# Side-chain swaps in a minibinder for a HEAT repeat protein

The surface this binder covers is largely helical, with exposed hydrophobic side chains set among charged ones and flanked by loops. It belongs to a HEAT repeat domain-containing protein from Oscillatoriales, and the 91-residue minibinder meets it with β-strands and their connecting loops. All structures and outcomes here are computed predictions, untested by experiment.

Target: MCDVQPILKQRAQFDDDKYVRCAAVQELAHGWCKEDSEIFELLCDIAINDPVYRDYDWQISPRQTALADIIELYPDRPQTLELVRDLAQNDRDQNLREFAQKKLAELERK

Starting binder: RSYRAYYSPSNGLRIVRLELGGKPFYVLFLAYQDEDTNDAILTLYVHDENGNDIWVAPFNISEEEFRYLRETGDFSEYVEMAEDFLEEALQ

A model of the two together, with the target as the first chain:
């Protein structure tokens, strides 16, 4: 059991600092059980709704961080594939679209 | 005094649970390099058990210190700083 979960969830969703949000996302993903649907839903929300859109692929992205964790931890959920497809086709951030396109190709080869 | 720690070497994050005066406090340390200014920054967030911010303190740090924290996860000097702050605040 991780007694810091509420703090991490608050930082991941609501901290003004994108570096803190990314770090909190990573800790939630690595410190929690893969079958915790609350974490999956939170990661999906961040991947879809975090306000950061990048100009360059080296810039930090809470959205990409969350998406990468969703793919790593929940590859078998149908919602994961649906999300990856939507972002690969429709996202306004070119760098996130390209990331998602690469991951989609990998997921569909399985 | 004692604490439990979470360490993430890949993102420069350490989270520590401190027990002072019979109460838990949570300290988040994040060391990162600002992509616009290239400054190395360490931020401390001290929270109560309900997640309310008690203290937030950003510091510019040297690149040597940044590398040390990211490579080792040894935030012990800053844990002591957070403990000192909390002891004074609880008086």
């Amino acid at each position: 059991m991780c007694d810091v979960q509420p703090i991490l969830k608050q930082r991941a969703q609501f901290d003004d600092d994108k570096y803190v949000r990314c770090a909190a996302v990573q800790e939630l993903a690595h410190g929690w059980c893969k079958e915790d649907s609350e974490i999956f839903e939170l990661l999906c929300d961040i991947a879809i709704n975090d306000p950061v859109y990048r100009d360059y692929d080296w810039q930090i992205s809470p959205r990409q961080t969350a998406l990468a964790d969703i793919i790593e931890l929940y590859p078998d959920r149908p919602q994961t594939l649906e999300l990856v497809r939507d972002l690969a086709q429709n996202d306004r951030d070119q760098n996130l679209r390209e990331f998602a396109q690469k991951k989609l190709a990998e997921l569909e080869r399985k | 005094r004692s604490y439990r720690a979470y360490y993430s070497p890949s993102n420069g994050l350490r989270i520590v649970r401190l027990e002072l005066g019979g109460k838990p406090f949570y300290v988040l340390f994040l060391a990162y390099q600002d992509e616009d200014t290239n400054d190395a920054i360490l931020t401390l967030y001290v929270h109560d058990e309900n997640g309310n911010d008690i203290w937030v303190a950003p510091f510019n740090i040297s690149e040597e210190e940044f590398r040390y924290l990211r490579e080792t996860g040894d935030f012990s000097e800053y844990v002591e700083m957070a403990e000192d702050f909390l002891e004074e605040a609880l008086q």

Every swap is made in the binder. Each mutant is built on the current lead, initially the starting design, and compared with it.

## R17N

Binder Arg17, on strand 2, forms a salt bridge with target Asp3. Introducing R17N brings no appreciable shift in predicted binding, and the lead is unchanged. Asn17 makes no lasting contact, but hydrogen bonds appear elsewhere, to target Glu27 and Asp17, and may offset the lost bridge.

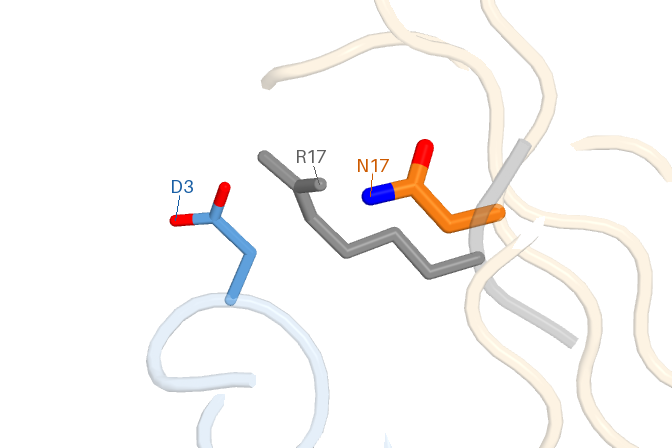
R17N beside target Asp3, with the old side chain gray, the new one orange and target residues blue. Throughout, dashed lines are the polar contacts of just the one model drawn; the description keeps to bonds found in a majority of the models.

## N11R

Binder Asn11 sits in a loop against target Ala23. With N11R, the binder is predicted to grip worse, and the swap is dropped. No reliable bound structure emerges; a long, charged side chain may be hard to accommodate here.

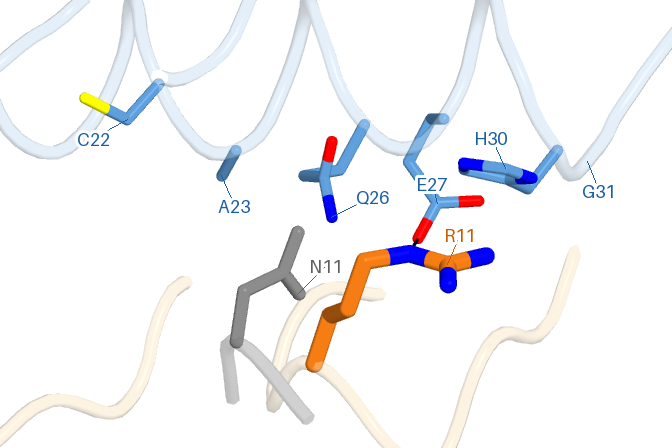
N11R with target Ala23, Gln26, Glu27 and His30.

## Y6F

Binder Tyr6, on strand 1, grazes target Glu27. Following Y6F, the target is expected to be bound less well than by the current lead, which stays. The mutant's placement is uncertain, but since only a hydroxyl is removed, that group probably has polar work to do.

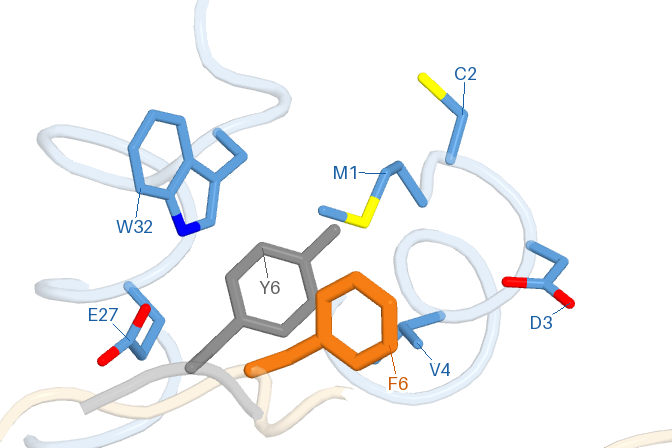
Y6F with target Asp3, Val4, Glu27 and Trp32.

## N11P+I15L+L42I

In the binder, Asn11 touches target Ala23, Ile15 on strand 2 rests against target Val4 and Leu8, and Leu42 on strand 4 has no regular partner. Predicted binding is down for the triple mutant, so it is set aside. Its bound arrangement is unresolved, and no single swap can be blamed.

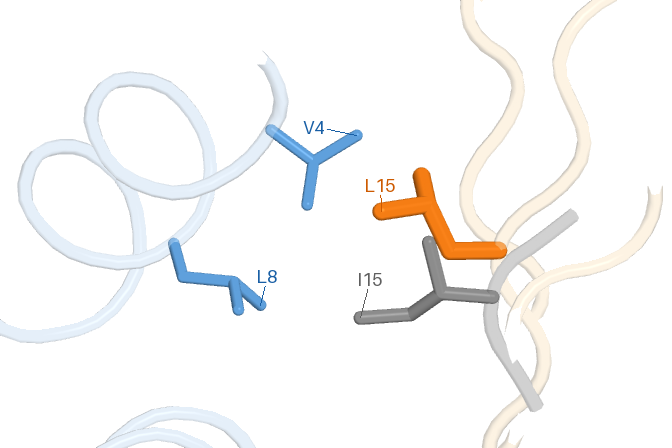
I15L beside target Val4 and Leu8.

## R4E+L13N

Binder Arg4, on strand 1, has no lasting target contact, while Leu13, on strand 2, lies against target Ala23 and Glu27. The modelled interaction of R4E+L13N loses strength against the current lead, which is retained. No dependable pose is found. Losing a hydrophobic contact or adding negative charge near an acidic surface could each be responsible.

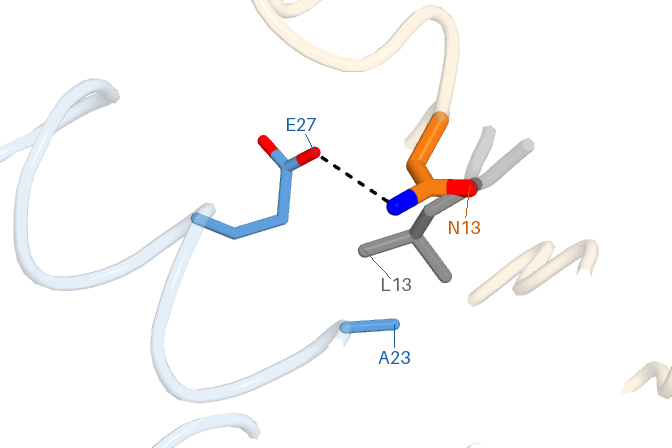
L13N beside target Ala23 and Glu27.

## I15M

Binder Ile15 covers target Val4 and Leu8. Introduce I15M and the prediction is a decline in binding, so isoleucine stays. The model cannot place this mutant with confidence. Methionine is hydrophobic too, which suggests that isoleucine's compact, branched shape matters.

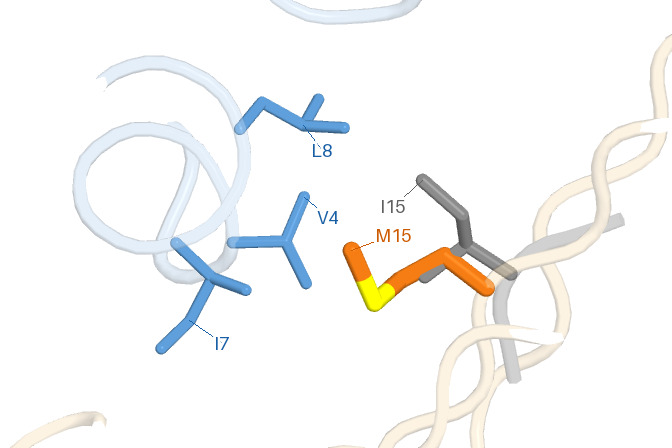
I15M with target Val4, Ile7 and Leu8.

## S8T+D48G

Both positions lie in binder loops: Ser8 has no consistent partner, and Asp48 only brushes target Ile7. With S8T+D48G, the computed grip is worse, and neither swap is kept. The binding geometry is uncertain, and the sparse original contacts do not explain the decline.

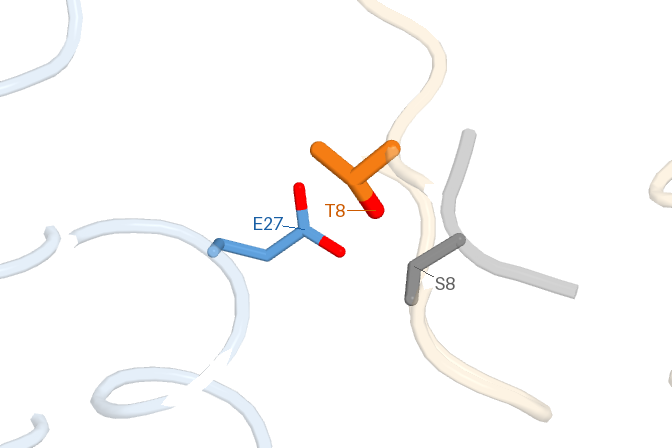
S8T near target Glu27, with the mutant laid onto the earlier design's pose.

## R17Q

Binder Arg17 still pairs with target Asp3. Following R17Q, the target is predicted to be bound better, and this mutant becomes the current lead. Gln17 hardly reaches Asp3, and binder Tyr26 loses contact with it. Meanwhile, binder Leu30 gains packing against target Ala23, and binder Tyr45 against target Asp15. Together with R17N, this suggests that the salt bridge is dispensable; glutamine's advantage may lie in how the rest of the sheet settles.

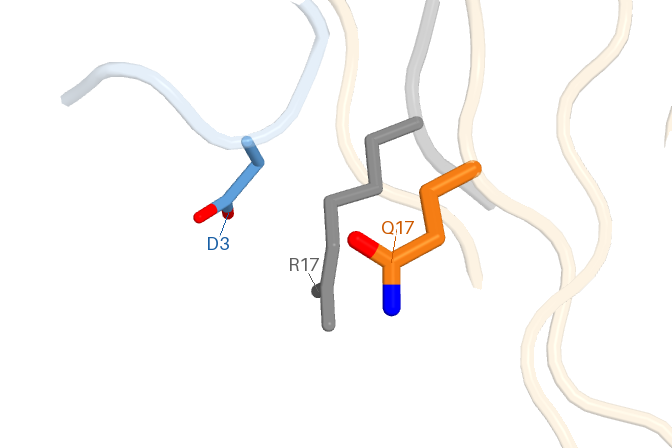
R17Q beside target Asp3.

## L13Y

Binder Leu13 rests on target Ala23 and Glu27. L13Y sends predicted binding far below that of the current lead and is discarded. No trustworthy complex is obtained, plausibly because the aromatic ring is too bulky for a spot so close to the target helix.

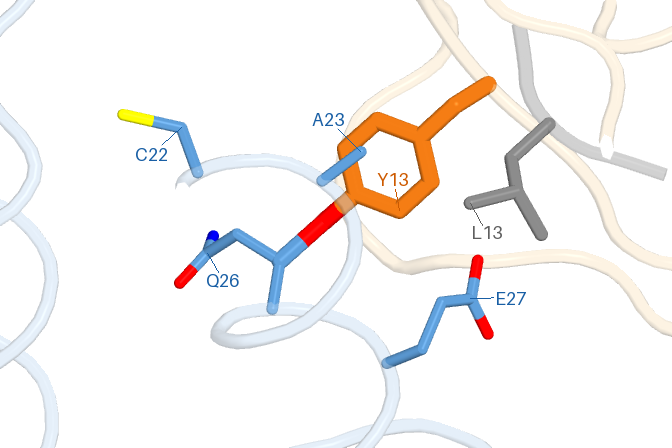
L13Y with target Cys22, Ala23, Gln26 and Glu27.

## I15T+E35Q

Binder Ile15 contacts target Val4 and Leu8. Glu35, in a binder loop, forms a salt bridge with target Lys18, hydrogen bonds to Tyr19 through its own backbone and to the backbone of Ile60, and lies against Trp58 and Gln59. The I15T+E35Q interaction is computed to be weaker, leaving the lead unchanged. The pose is unresolved. One swap makes a hydrophobic contact more polar and the other removes a paired charge, so either could be costly.

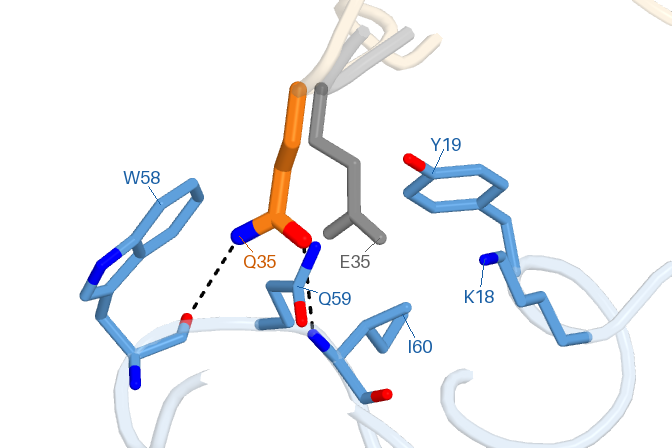
E35Q with target Lys18, Tyr19, Trp58, Gln59 and Ile60.

## H47F+G51H

Binder His47, on strand 4, touches target Ile7, and the backbone of binder loop residue Gly51 hydrogen bonds to target Gln10. Introduce H47F+G51H and predicted binding improves, making this the current lead. Phe47 lies against target Ile7 and Arg11, while His51 covers target Pro6 and Ile7. The rings probably bury more of this helix's nonpolar surface, although their separate contributions are unknown.

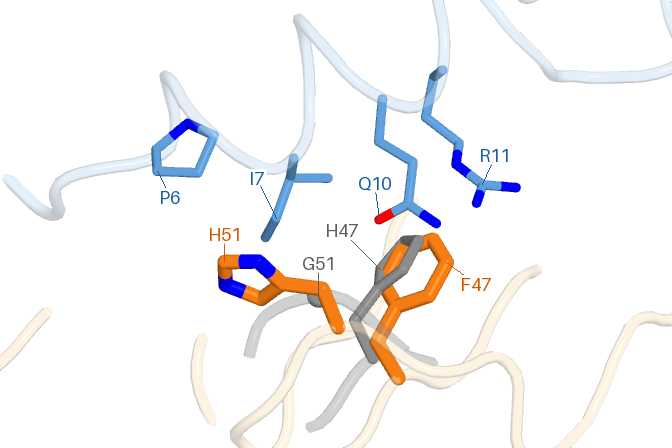
H47F+G51H with target Pro6, Ile7, Gln10 and Arg11.

## L30V

Binder Leu30, on strand 3, spans target Tyr19, Val20 and Ala23. With L30V, the modelled grip is about the same, and the lead keeps leucine. The shorter valine reaches only Val20. Other contacts come and go, and new packing, including binder Leu28 against target Arg11, may compensate.

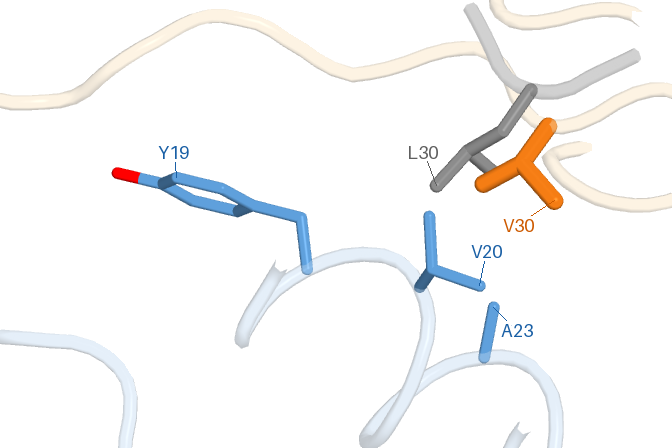
L30V with target Tyr19, Val20 and Ala23.

## N11F+L30A+E35N

In the current lead, Asn11 touches target Ala23 and hydrogen bonds to target Glu27. Binder Leu30 covers target Tyr19, Val20 and Ala23, and binder Glu35 bridges to target Lys18. Following these swaps, the target is expected to be bound less well, and none is carried forward.

Phe11 keeps the Ala23 contact without the hydrogen bond, and Ala30 scarcely reaches Val20. Asn35 hydrogen bonds to target Tyr19 and Trp58 but lacks the salt bridge. Any of these losses could contribute.

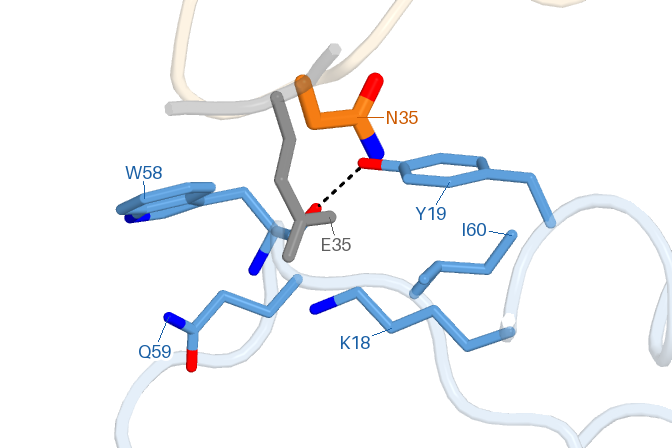
E35N with target Lys18, Tyr19, Trp58, Gln59 and Ile60.

## N11P

Binder Asn11 contacts target Ala23 and Glu27. With N11P on its own, predicted binding is up, and the mutant takes over as the current lead. Pro11 has no lasting target contact. However, binder Tyr6 leaves Glu27 to hydrogen bond with target Asp3, and binder Arg4 forms a salt bridge to that same aspartate.

Proline restricts the backbone and may shape the loop so that strand 1 sits better. The earlier decline of N11P+I15L+L42I may therefore reflect the accompanying swaps or the different lead.

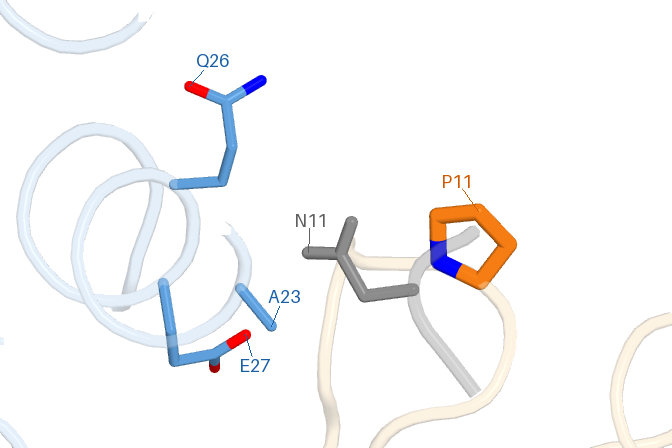
N11P with target Ala23, Gln26 and Glu27.

## L13A+Q33N

Binder Leu13 lies against target Ala23 and Glu27, while Gln33, on strand 3, skims target Tyr19. The L13A+Q33N interaction is predicted to be far weaker, and the current lead stands. Ala13 retains only Ala23, and Asn33 still skims Tyr19. The binder shifts on the target, and its Arg4 and Tyr6 lose hold of target Asp3. Given the other results at position 13, shrinking leucine is the likelier cause, though it is not tested alone.

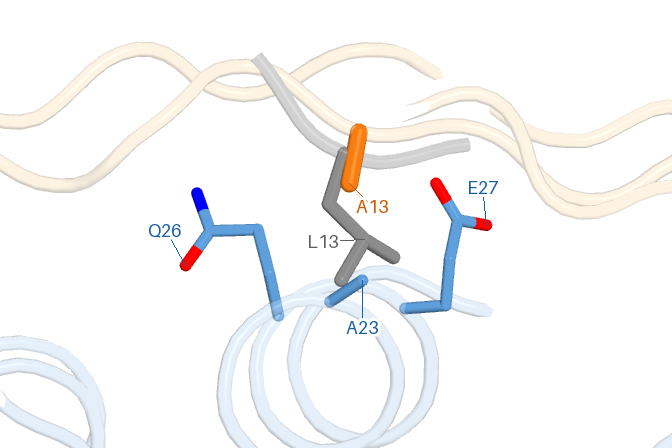
L13A with target Ala23, Gln26 and Glu27, the old binder laid onto the new pose.

## N38A+T43K+D53E

Binder Asn38 and Thr43, on strand 4, have no regular target partners, and loop residue Asp53 forms a salt bridge with target Arg11. Introducing N38A+T43K+D53E improves predicted binding, and the mutant becomes the current lead. Ala38 stays clear of the target, Glu53 preserves the bridge, and Lys43 adds one to target Asp17. That new charge pair is a plausible source of the gain, but the swaps are not separated.

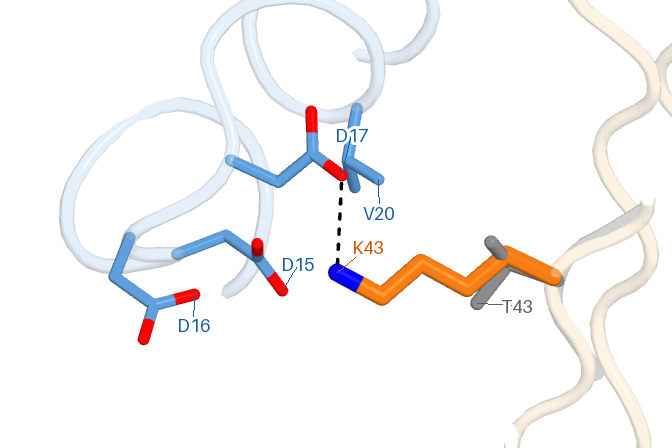
T43K with target Asp15, Asp16, Asp17 and Val20.

## What this target wants from a binder

The best design overall combines N11P, R17Q, N38A, T43K, H47F, G51H and D53E. Its interface is modelled with confidence, and it is predicted to bind far better than the starting design.

Final binder: RSYRAYYSPSPGLRIVQLELGGKPFYVLFLAYQDEDTADAILKLYVFDENHNEIWVAPFNISEEEFRYLRETGDFSEYVEMAEDFLEEALQ

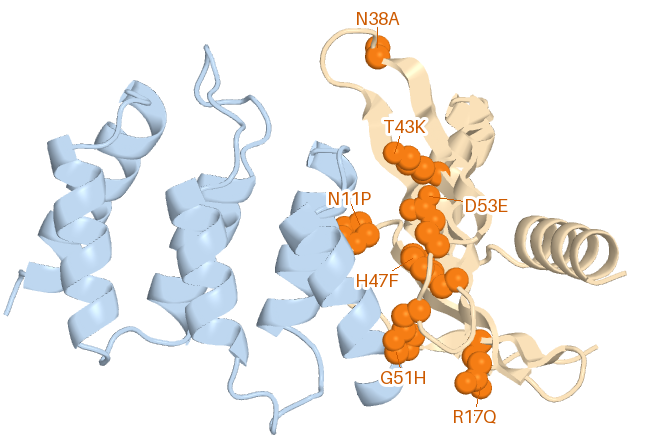
The final complex, with the target pale blue, the binder pale orange and side chains that differ from the start shown as orange spheres.

The predictions favor closely fitted hydrophobic side chains on the binder's strands: Leu13 against target Ala23 and Glu27, Ile15 against target Val4 and Leu8, and leucine or valine at position 30 over target Val20. They also favor the ring pair Phe47 and His51 around target Ile7.

Around this core, the preferred design matches charges: binder Arg4 to target Asp3, Glu35 to target Lys18, Lys43 to target Asp17, and Glu53 to target Arg11. Binder Tyr6, Tyr32 and Tyr45 combine packing with hydrogen bonds to target aspartates, while binder Ser8 and Ser10 hydrogen bond to target Glu27. Pro11 and Gln17 appear to help indirectly.

The predictions argue against a bulky ring at binder position 13, methionine at 15, arginine at 11 and removal of the Tyr6 hydroxyl. Small or polar residues at 13, other replacements for Ile15 and loss of the Glu35 charge also look risky, although that evidence comes only from combined swaps.